The target is a thioesterase domain-containing protein from Phascolarctobacterium.

Target sequence: MVEAEKIKAKVSEIYSHNNFMQECGIYIVDMSCGSATVAVKVDPERHANLNGMAHGGLVATLADNATGIAGATIGKRVVTSTIATDFIKGAPVGTTISATSRITHADDRLVTINIEVRDLDNDTLVAKATAAMIVVDTFAGIPEKW

Starting binder, a 73-residue minibinder: NIYYEEFKDFTPAERAAKRAETQAEKDEYQAMLEQASADGDDGLAYYAALAVVQLQRAINTLDVPPSEIDFNN

The predicted pose of the binder on its target:
Amino acid sequence: MVEAEKIKAKVSEIYSHNNFMQECGIYIVDMSCGSATVAVKVDPERHANLNGMAHGGLVATLADNATGIAGATIGKRVVTSTIATDFIKGAPVGTTISATSRITHADDRLVTINIEVRDLDNDTLVAKATAAMIVVDTFAGIPEKW
Amino acid sequence: NIYYEEFKDFTPAERAAKRAETQAEKDEYQAMLEQASADGDDGLAYYAALAVVQLQRAINTLDVPPSEIDFNN
């Protein structure tokens, strides 16, 4: 319990320096070993497509942020090699959407991850994403299992 | 996505059969990935991971009824 909260705090501190995440308004909701949930409120001025829905780029960005953070929860600094985002249903401006990532394979070089994006206000599935990530470094003080 | 076009007119039975076939294929590549990772064969591990990614996309599409898909992103 205390150890898990220290690890979560360390990961949160690392990502507090992610300016792109901050500019998009993306925030961490929760994390566990090998998993992360991030969210964003869909802003009509910054995030909308021409139909009043979350832009596909925002949805893909949210999913990608969830993958990077999941890597950090097992002590791995990752960069995206491939992320495929498959769009299901639009999320209207004003809603909060979340992306939850779950690592499906990890080794010293490679991490694979499944991601689900949901509209939390309408309780709908917005997108599913699948990613392959390359490990480029490790984070001291974050174990692979906890 | 291309899987949507492929599967949208399948009957429920055809979707279930395709899902089972796709899952079995993914399991084979997953086993290849795990073995390549254990062997330190980074090239094969990456190849297998990309196959798993594409097969998971097909499964994801099969798991969502066409009536629930709305391309207003």

All structures and binding effects described here were predicted by computation, not measured in a laboratory.

## Step 1: N72H

With N72H, the binder was predicted to bind the target about as well as the starting design, which served as the first reference. In the binder's C-terminal loop, N72 had made a backbone hydrogen bond to the target's N49. Histidine only grazed N49 and nearby G90, so the bond faded without an evident cost. The mutation was not kept.

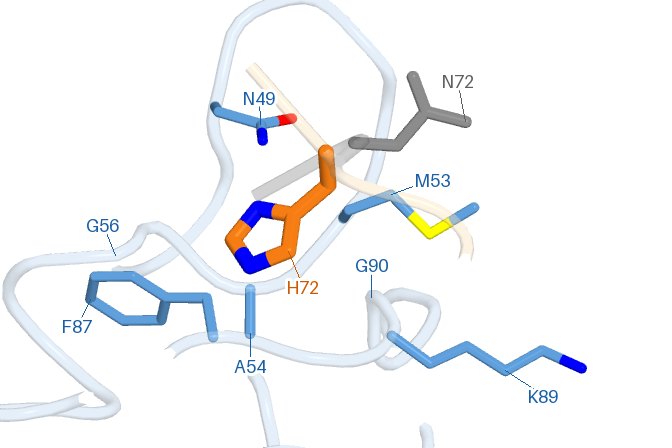
N72H near the target's N49, F87 and G90, with the old side chain in gray, the new one in orange and target residues in blue. Only one of the repeated predictions is pictured each time, with dashes for its possible hydrogen bonds; the text follows the consensus of the predictions, so the two can differ.

## Step 2: Y46F

Introducing Y46F into the binder left its predicted affinity about the same. Y46, on helix 3, had hydrogen-bonded to the target's S81 and rested against S81 and I134. Phenylalanine, which lacks the hydroxyl, lost the bond but kept the packing and also touched the target's L110. Nonpolar contact seemed sufficient here, and the reference retained tyrosine.

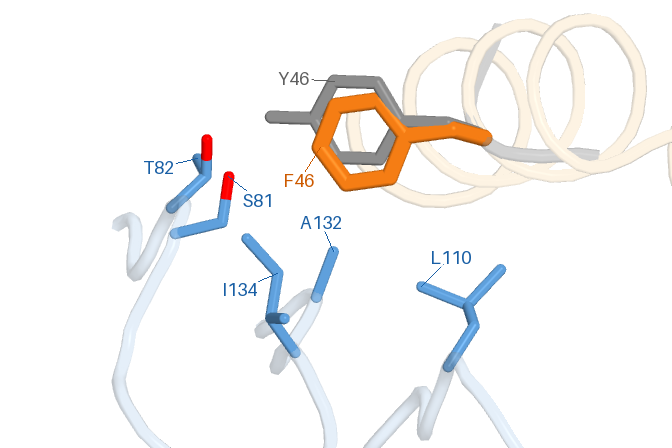
Y46F beside the target's S81, L110 and I134.

## Step 3: Q56N

The modeled complex suggested that Q56N made little difference to binding. On binder helix 3, Q56 had lain against N114 and T130 in the target's strands. Asparagine, one carbon shorter, hydrogen-bonded to both but packed only against T130. The new bonds may merely have offset the lost packing, since exposed polar groups must give up water to pair with each other. Q56 stayed.

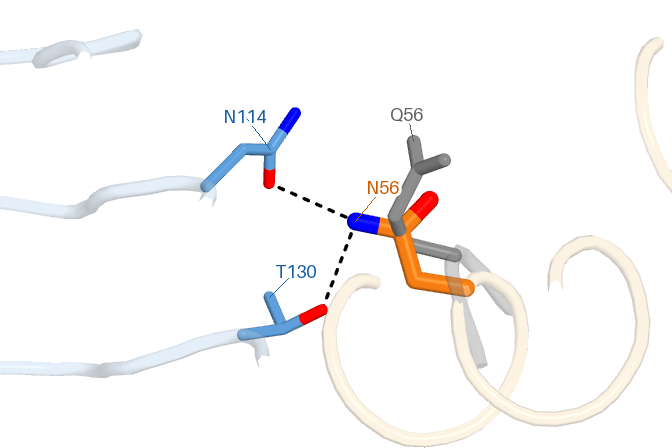
Q56N with the target's N114 and T130.

## Step 4: N60A

N60A on the binder sent predicted binding down relative to the reference. Both the original asparagine and the alanine, late in helix 3, touched the target's K128, so the contacts alone did not explain the drop. Possibly the larger, polar amide suited the lysine better than a lone methyl group did. The mutation was discarded.

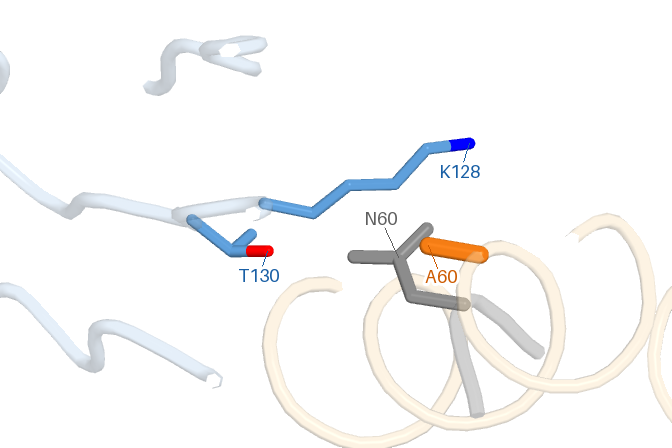
N60A next to the target's K128 and T130.

## Step 5: E68K

When E68K was made, the binder was expected to bind equally well. Glutamate and lysine at this position in the binder's C-terminal loop both just brushed the target's I88 and K89. Reversing a charge can matter near a lysine, but this side chain was probably too loosely engaged for it to count. The reference was unchanged.

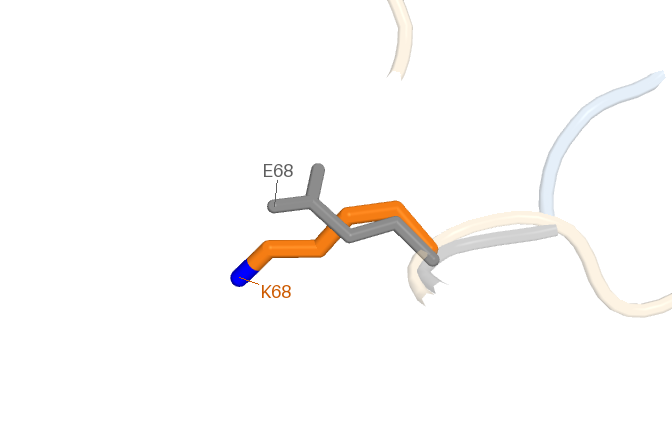
E68K, with no target residue close enough to be drawn.

## Step 6: D42Y

Introducing D42Y kept the binder's computed affinity near that of the reference. D42, early in helix 3, had formed a salt bridge with the target's R109. Tyrosine gave up that charge pair and lay against both R109 and the target's D107. The broad ring may have made up for the bridge, or the bridge may have been worth little. D42 was retained.

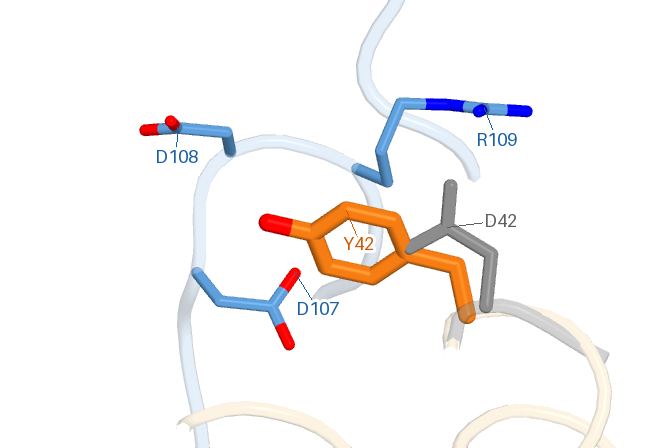
D42Y alongside the target's D107, D108 and R109.

## Step 7: L44G

The model suggested that L44G did not appreciably change binding. Neither leucine nor glycine at this position on binder helix 3 made lasting contact with the target, which fit the flat result. Glycine usually makes a helix less stable, but no such cost showed in this comparison. The mutation was not carried forward.

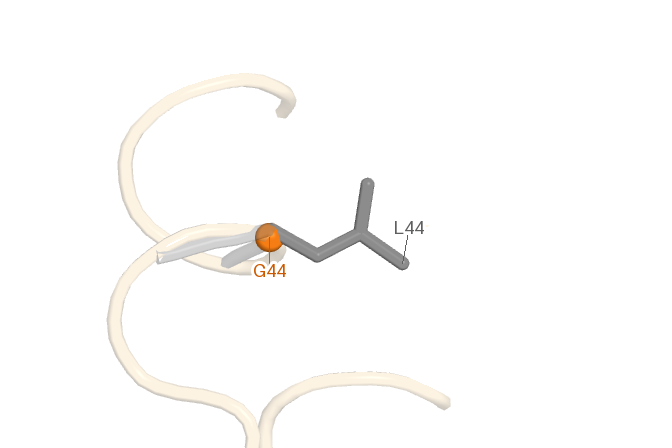
L44G, with no target residue near enough to appear.

## Step 8: A49S

A49S on the binder lowered predicted binding against the reference. A49, in helix 3, had sat in light contact with the target's L110 and T112, and serine added only a faint touch on the target's A132. A likely explanation is that the hydroxyl entered a mostly nonpolar pocket, where it would lose water without finding a hydrogen-bond partner. Alanine stayed.

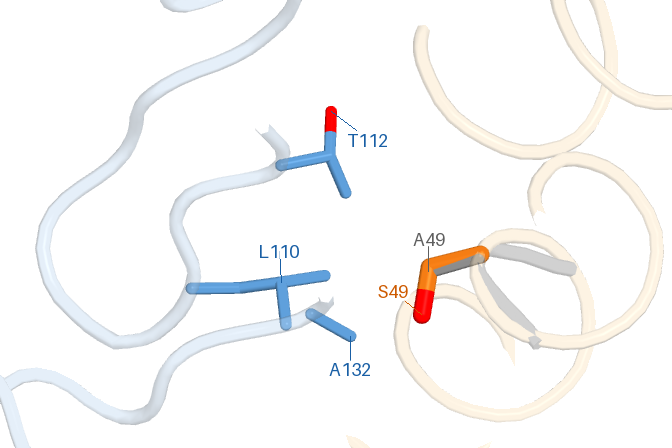
A49S facing the target's L110, T112 and A132.

## Step 9: Y46M

With Y46M in place, the binder was predicted to hold the target about as well as before. Methionine lost tyrosine's hydrogen bond and packing with the target's S81, but settled against L110 and I134. Together with Y46F, this suggested that the helix 3 position needed neither a hydroxyl nor a ring, as long as a sizable hydrophobic side chain reached I134. The reference still carried Y46.

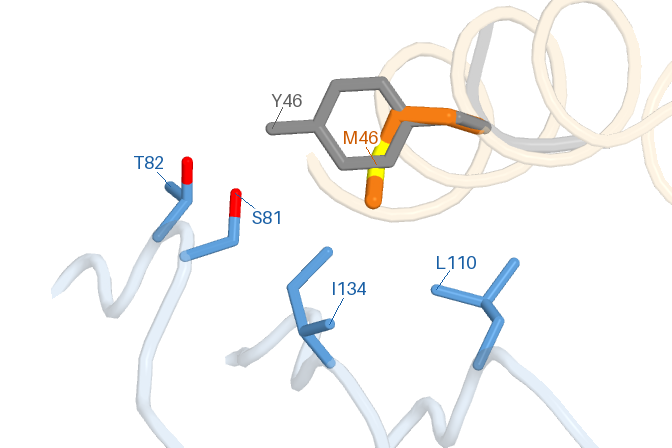
Y46M among the target's S81, L110 and I134.

## Step 10: V64I

Introducing V64I had no clear effect on predicted affinity. V64, in the binder loop after helix 3, had leaned on the target's I88. Isoleucine kept that contact and, with its extra carbon, reached the target's L125. Both branched, nonpolar side chains appeared to suit this hydrophobic patch, and the mutation was not adopted.

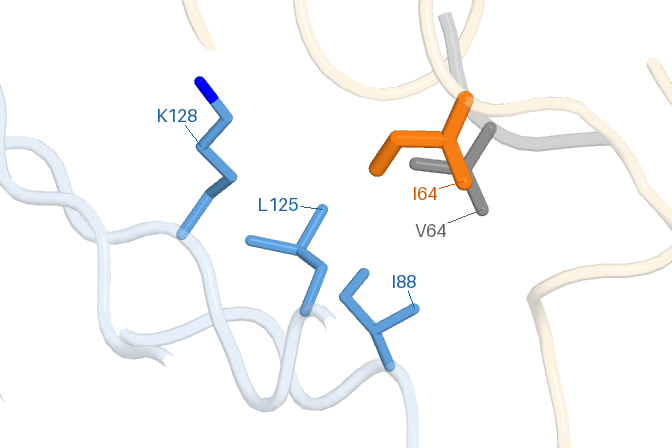
V64I near the target's I88, L125 and K128.

## Step 11: N72G

The modeled complex suggested that N72G tightened binding relative to the reference. Glycine kept the backbone hydrogen bond to the target's N49, and the gains appeared at its neighbors in the loop. Binder D70 formed a salt bridge with the target's K89 and a backbone-to-backbone hydrogen bond with G90, while binder F71 came to rest on the target's F87.

Glycine can adopt backbone angles that are difficult for other residues, including the asparagine and histidine seen here earlier. That freedom plausibly let the tail lie closer along the target. The N72G design became the reference.

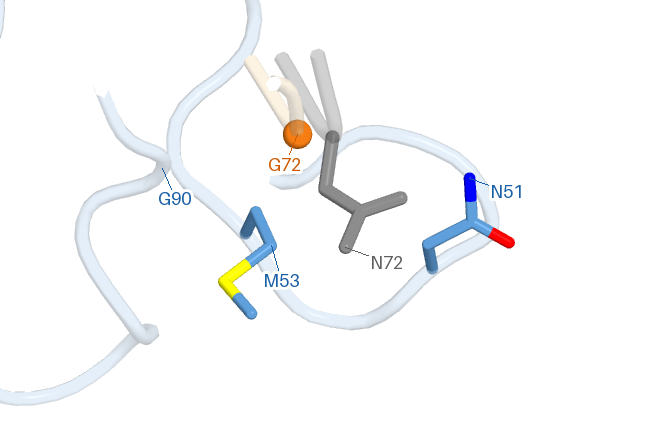
N72G near the target's N51, M53 and G90.

## Step 12: N1D

N1D on the binder brought predicted binding far below the new reference. The N-terminal asparagine had touched and hydrogen-bonded to the target's D86. Aspartate is almost the same shape, but it put a negative charge beside another, and repulsion was the likely cause of the loss.

Other contacts shifted too. Binder R57 gained packing against D86, but in the tail D70 lost its salt bridge to the target's K89, and N73 came away from the target's G90. The mutation was dropped.

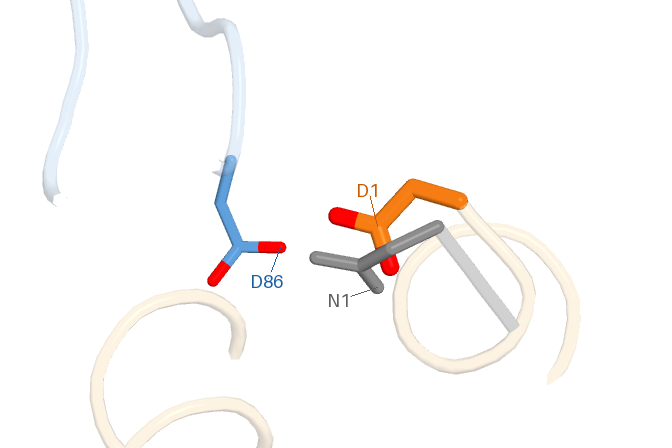
N1D beside the target's D86.

## Step 13: L33K

When L33K was made, the binder was predicted to bind far more weakly. L33, on helix 2, had rested against the target's H105. With lysine, the model could not place the binder reliably, so there were no trustworthy new contacts to compare. One reasonable inference is that a charged group fit poorly where leucine had offered a nonpolar surface to the histidine ring. The reference kept L33.

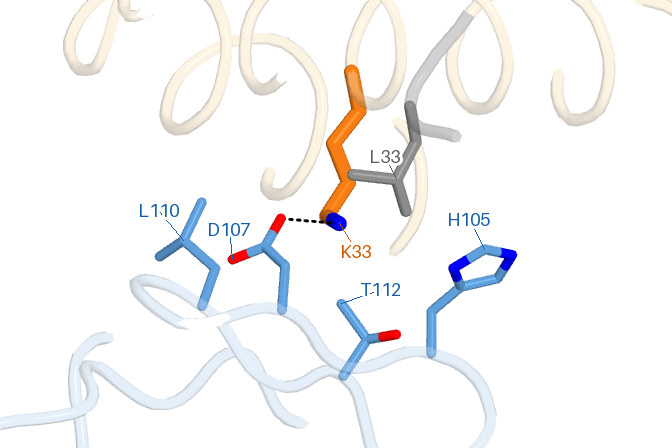
L33K with the target's H105, D107, L110 and T112.

## Step 14: D70E

Introducing D70E preserved the binder's predicted affinity. Like aspartate, glutamate in this loop position made backbone hydrogen bonds with the target's I88 and G90 and a salt bridge with K89. The longer side chain also lay along K89, and binder S37 gained contact with the target's D107. With the backbone pairing and the charge intact, length seemed to matter little, and D70 stayed.

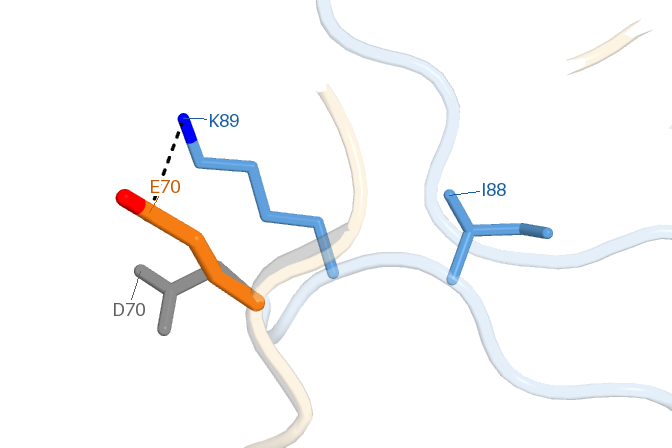
D70E next to the target's I88 and K89.

## Step 15: A45R

The model suggested that A45R left binding roughly level with the reference. A45, on helix 3, had only skimmed the target's L110. Arginine reached the target's D107 and R109 and formed salt bridges with D107 and D108, but this also put its positive charge close to that of R109.

Elsewhere, binder D42 lost its packing against R109, while binder S37 and F71 gained contact with the target's D107 and I88, respectively. Attraction and repulsion may have canceled at this patch of mixed charge. The mutation was not kept.

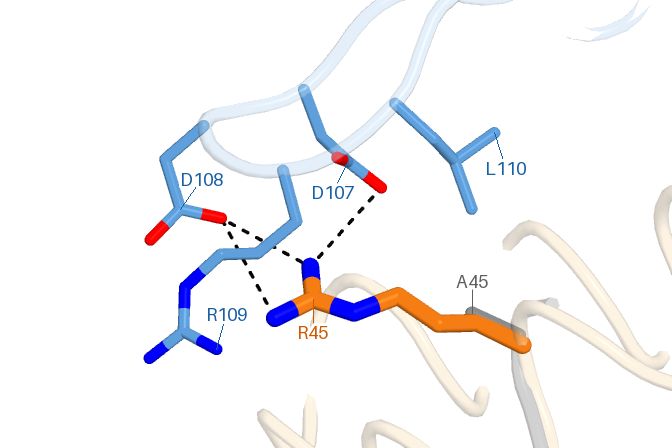
A45R among the target's D107, D108, R109 and L110.

## Step 16: I69Y

I69Y on the binder moved predicted binding up from the reference. In the C-terminal loop, I69 had made only glancing contact with the target's I88, whereas tyrosine packed against it. The larger ring probably covered hydrophobic surface that isoleucine had left exposed.

Binder S37 also gained contact with the target's D107, and binder N1 lost its hydrogen bond to the target's D86. That this loss was tolerated supported charge repulsion as the trouble with N1D. The design with N72G and I69Y became the reference.

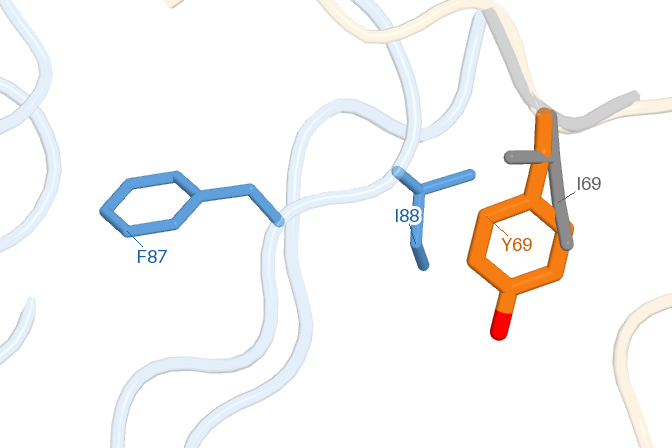
I69Y beside the target's F87 and I88.

## Step 17: G72P

With G72P, the binder was expected to bind less well than the reference. Proline itself made more contacts than glycine: it kept the backbone hydrogen bond to the target's N49, added one to N51, and pressed against M53, K89 and G90.

Its neighbors, however, lost what they had gained in step 11. Binder D70 gave up its salt bridge to the target's K89 and its backbone bond to G90, and binder F71 left the target's F87. Proline's rigid ring probably held the tail in a less suitable shape. Glycine was retained.

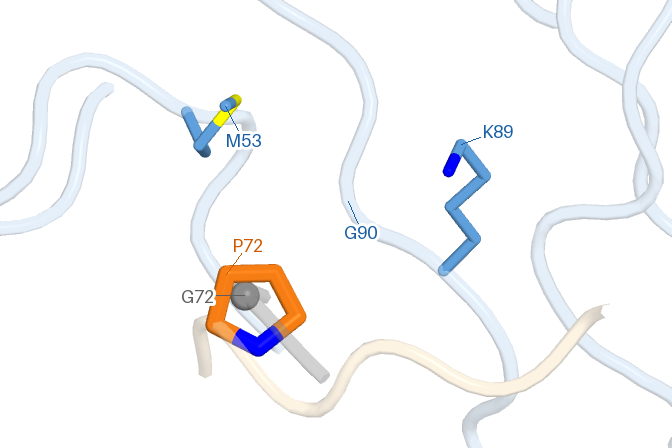
G72P near the target's M53, K89 and G90.

## What the predictions favor

The best design carried N72G and I69Y. It was predicted to bind far better than the starting binder, with a confidently modeled interface.

Final binder: NIYYEEFKDFTPAERAAKRAETQAEKDEYQAMLEQASADGDDGLAYYAALAVVQLQRAINTLDVPPSEYDFGN

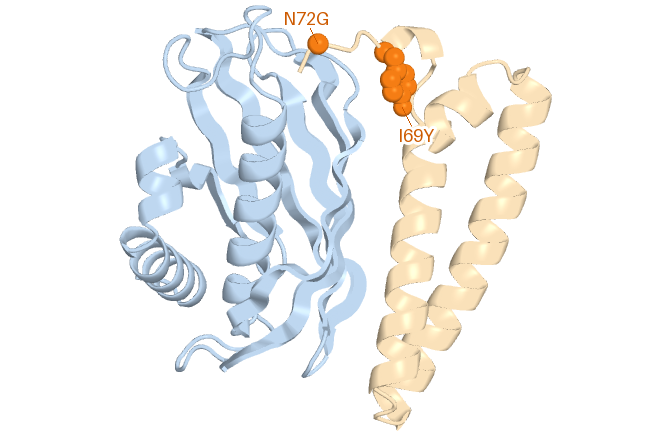
The final complex, with the target in pale blue, the binder in pale orange and the side chains that differ from the start as orange spheres.

Both gains came in the binder's tail, which ran along the target from F87 to G90. There the predictions favor tyrosine at 69 against I88, an acidic residue at 70 for K89, and glycine at 72, which appeared to let D70 pair its backbone with G90 and F71 reach F87. Valine or isoleucine served at 64, and N73 finished the tail with a hydrogen bond to the backbone of the target's A54.

On the binder's helices, the predictions favor leucine at 33 against the target's H105, a large hydrophobic residue at 46 against I134, small nonpolar alanine at 49 against L110, and asparagine over alanine at 60 beside K128. Either amide worked at 56. Binder S37, V53 and R57 also lined the interface, meeting the target's D107, T130 and D86, respectively, but they were never varied.

The changes to avoid, according to the predictions, are above all a negative charge at binder position 1 near the target's D86 and lysine at 33, followed by serine at 49, alanine at 60 and proline at 72. Added hydrogen bonds at 56 and salt bridges at 45 brought no computed benefit, so a new contact is best judged together with what the binder gives up to make it.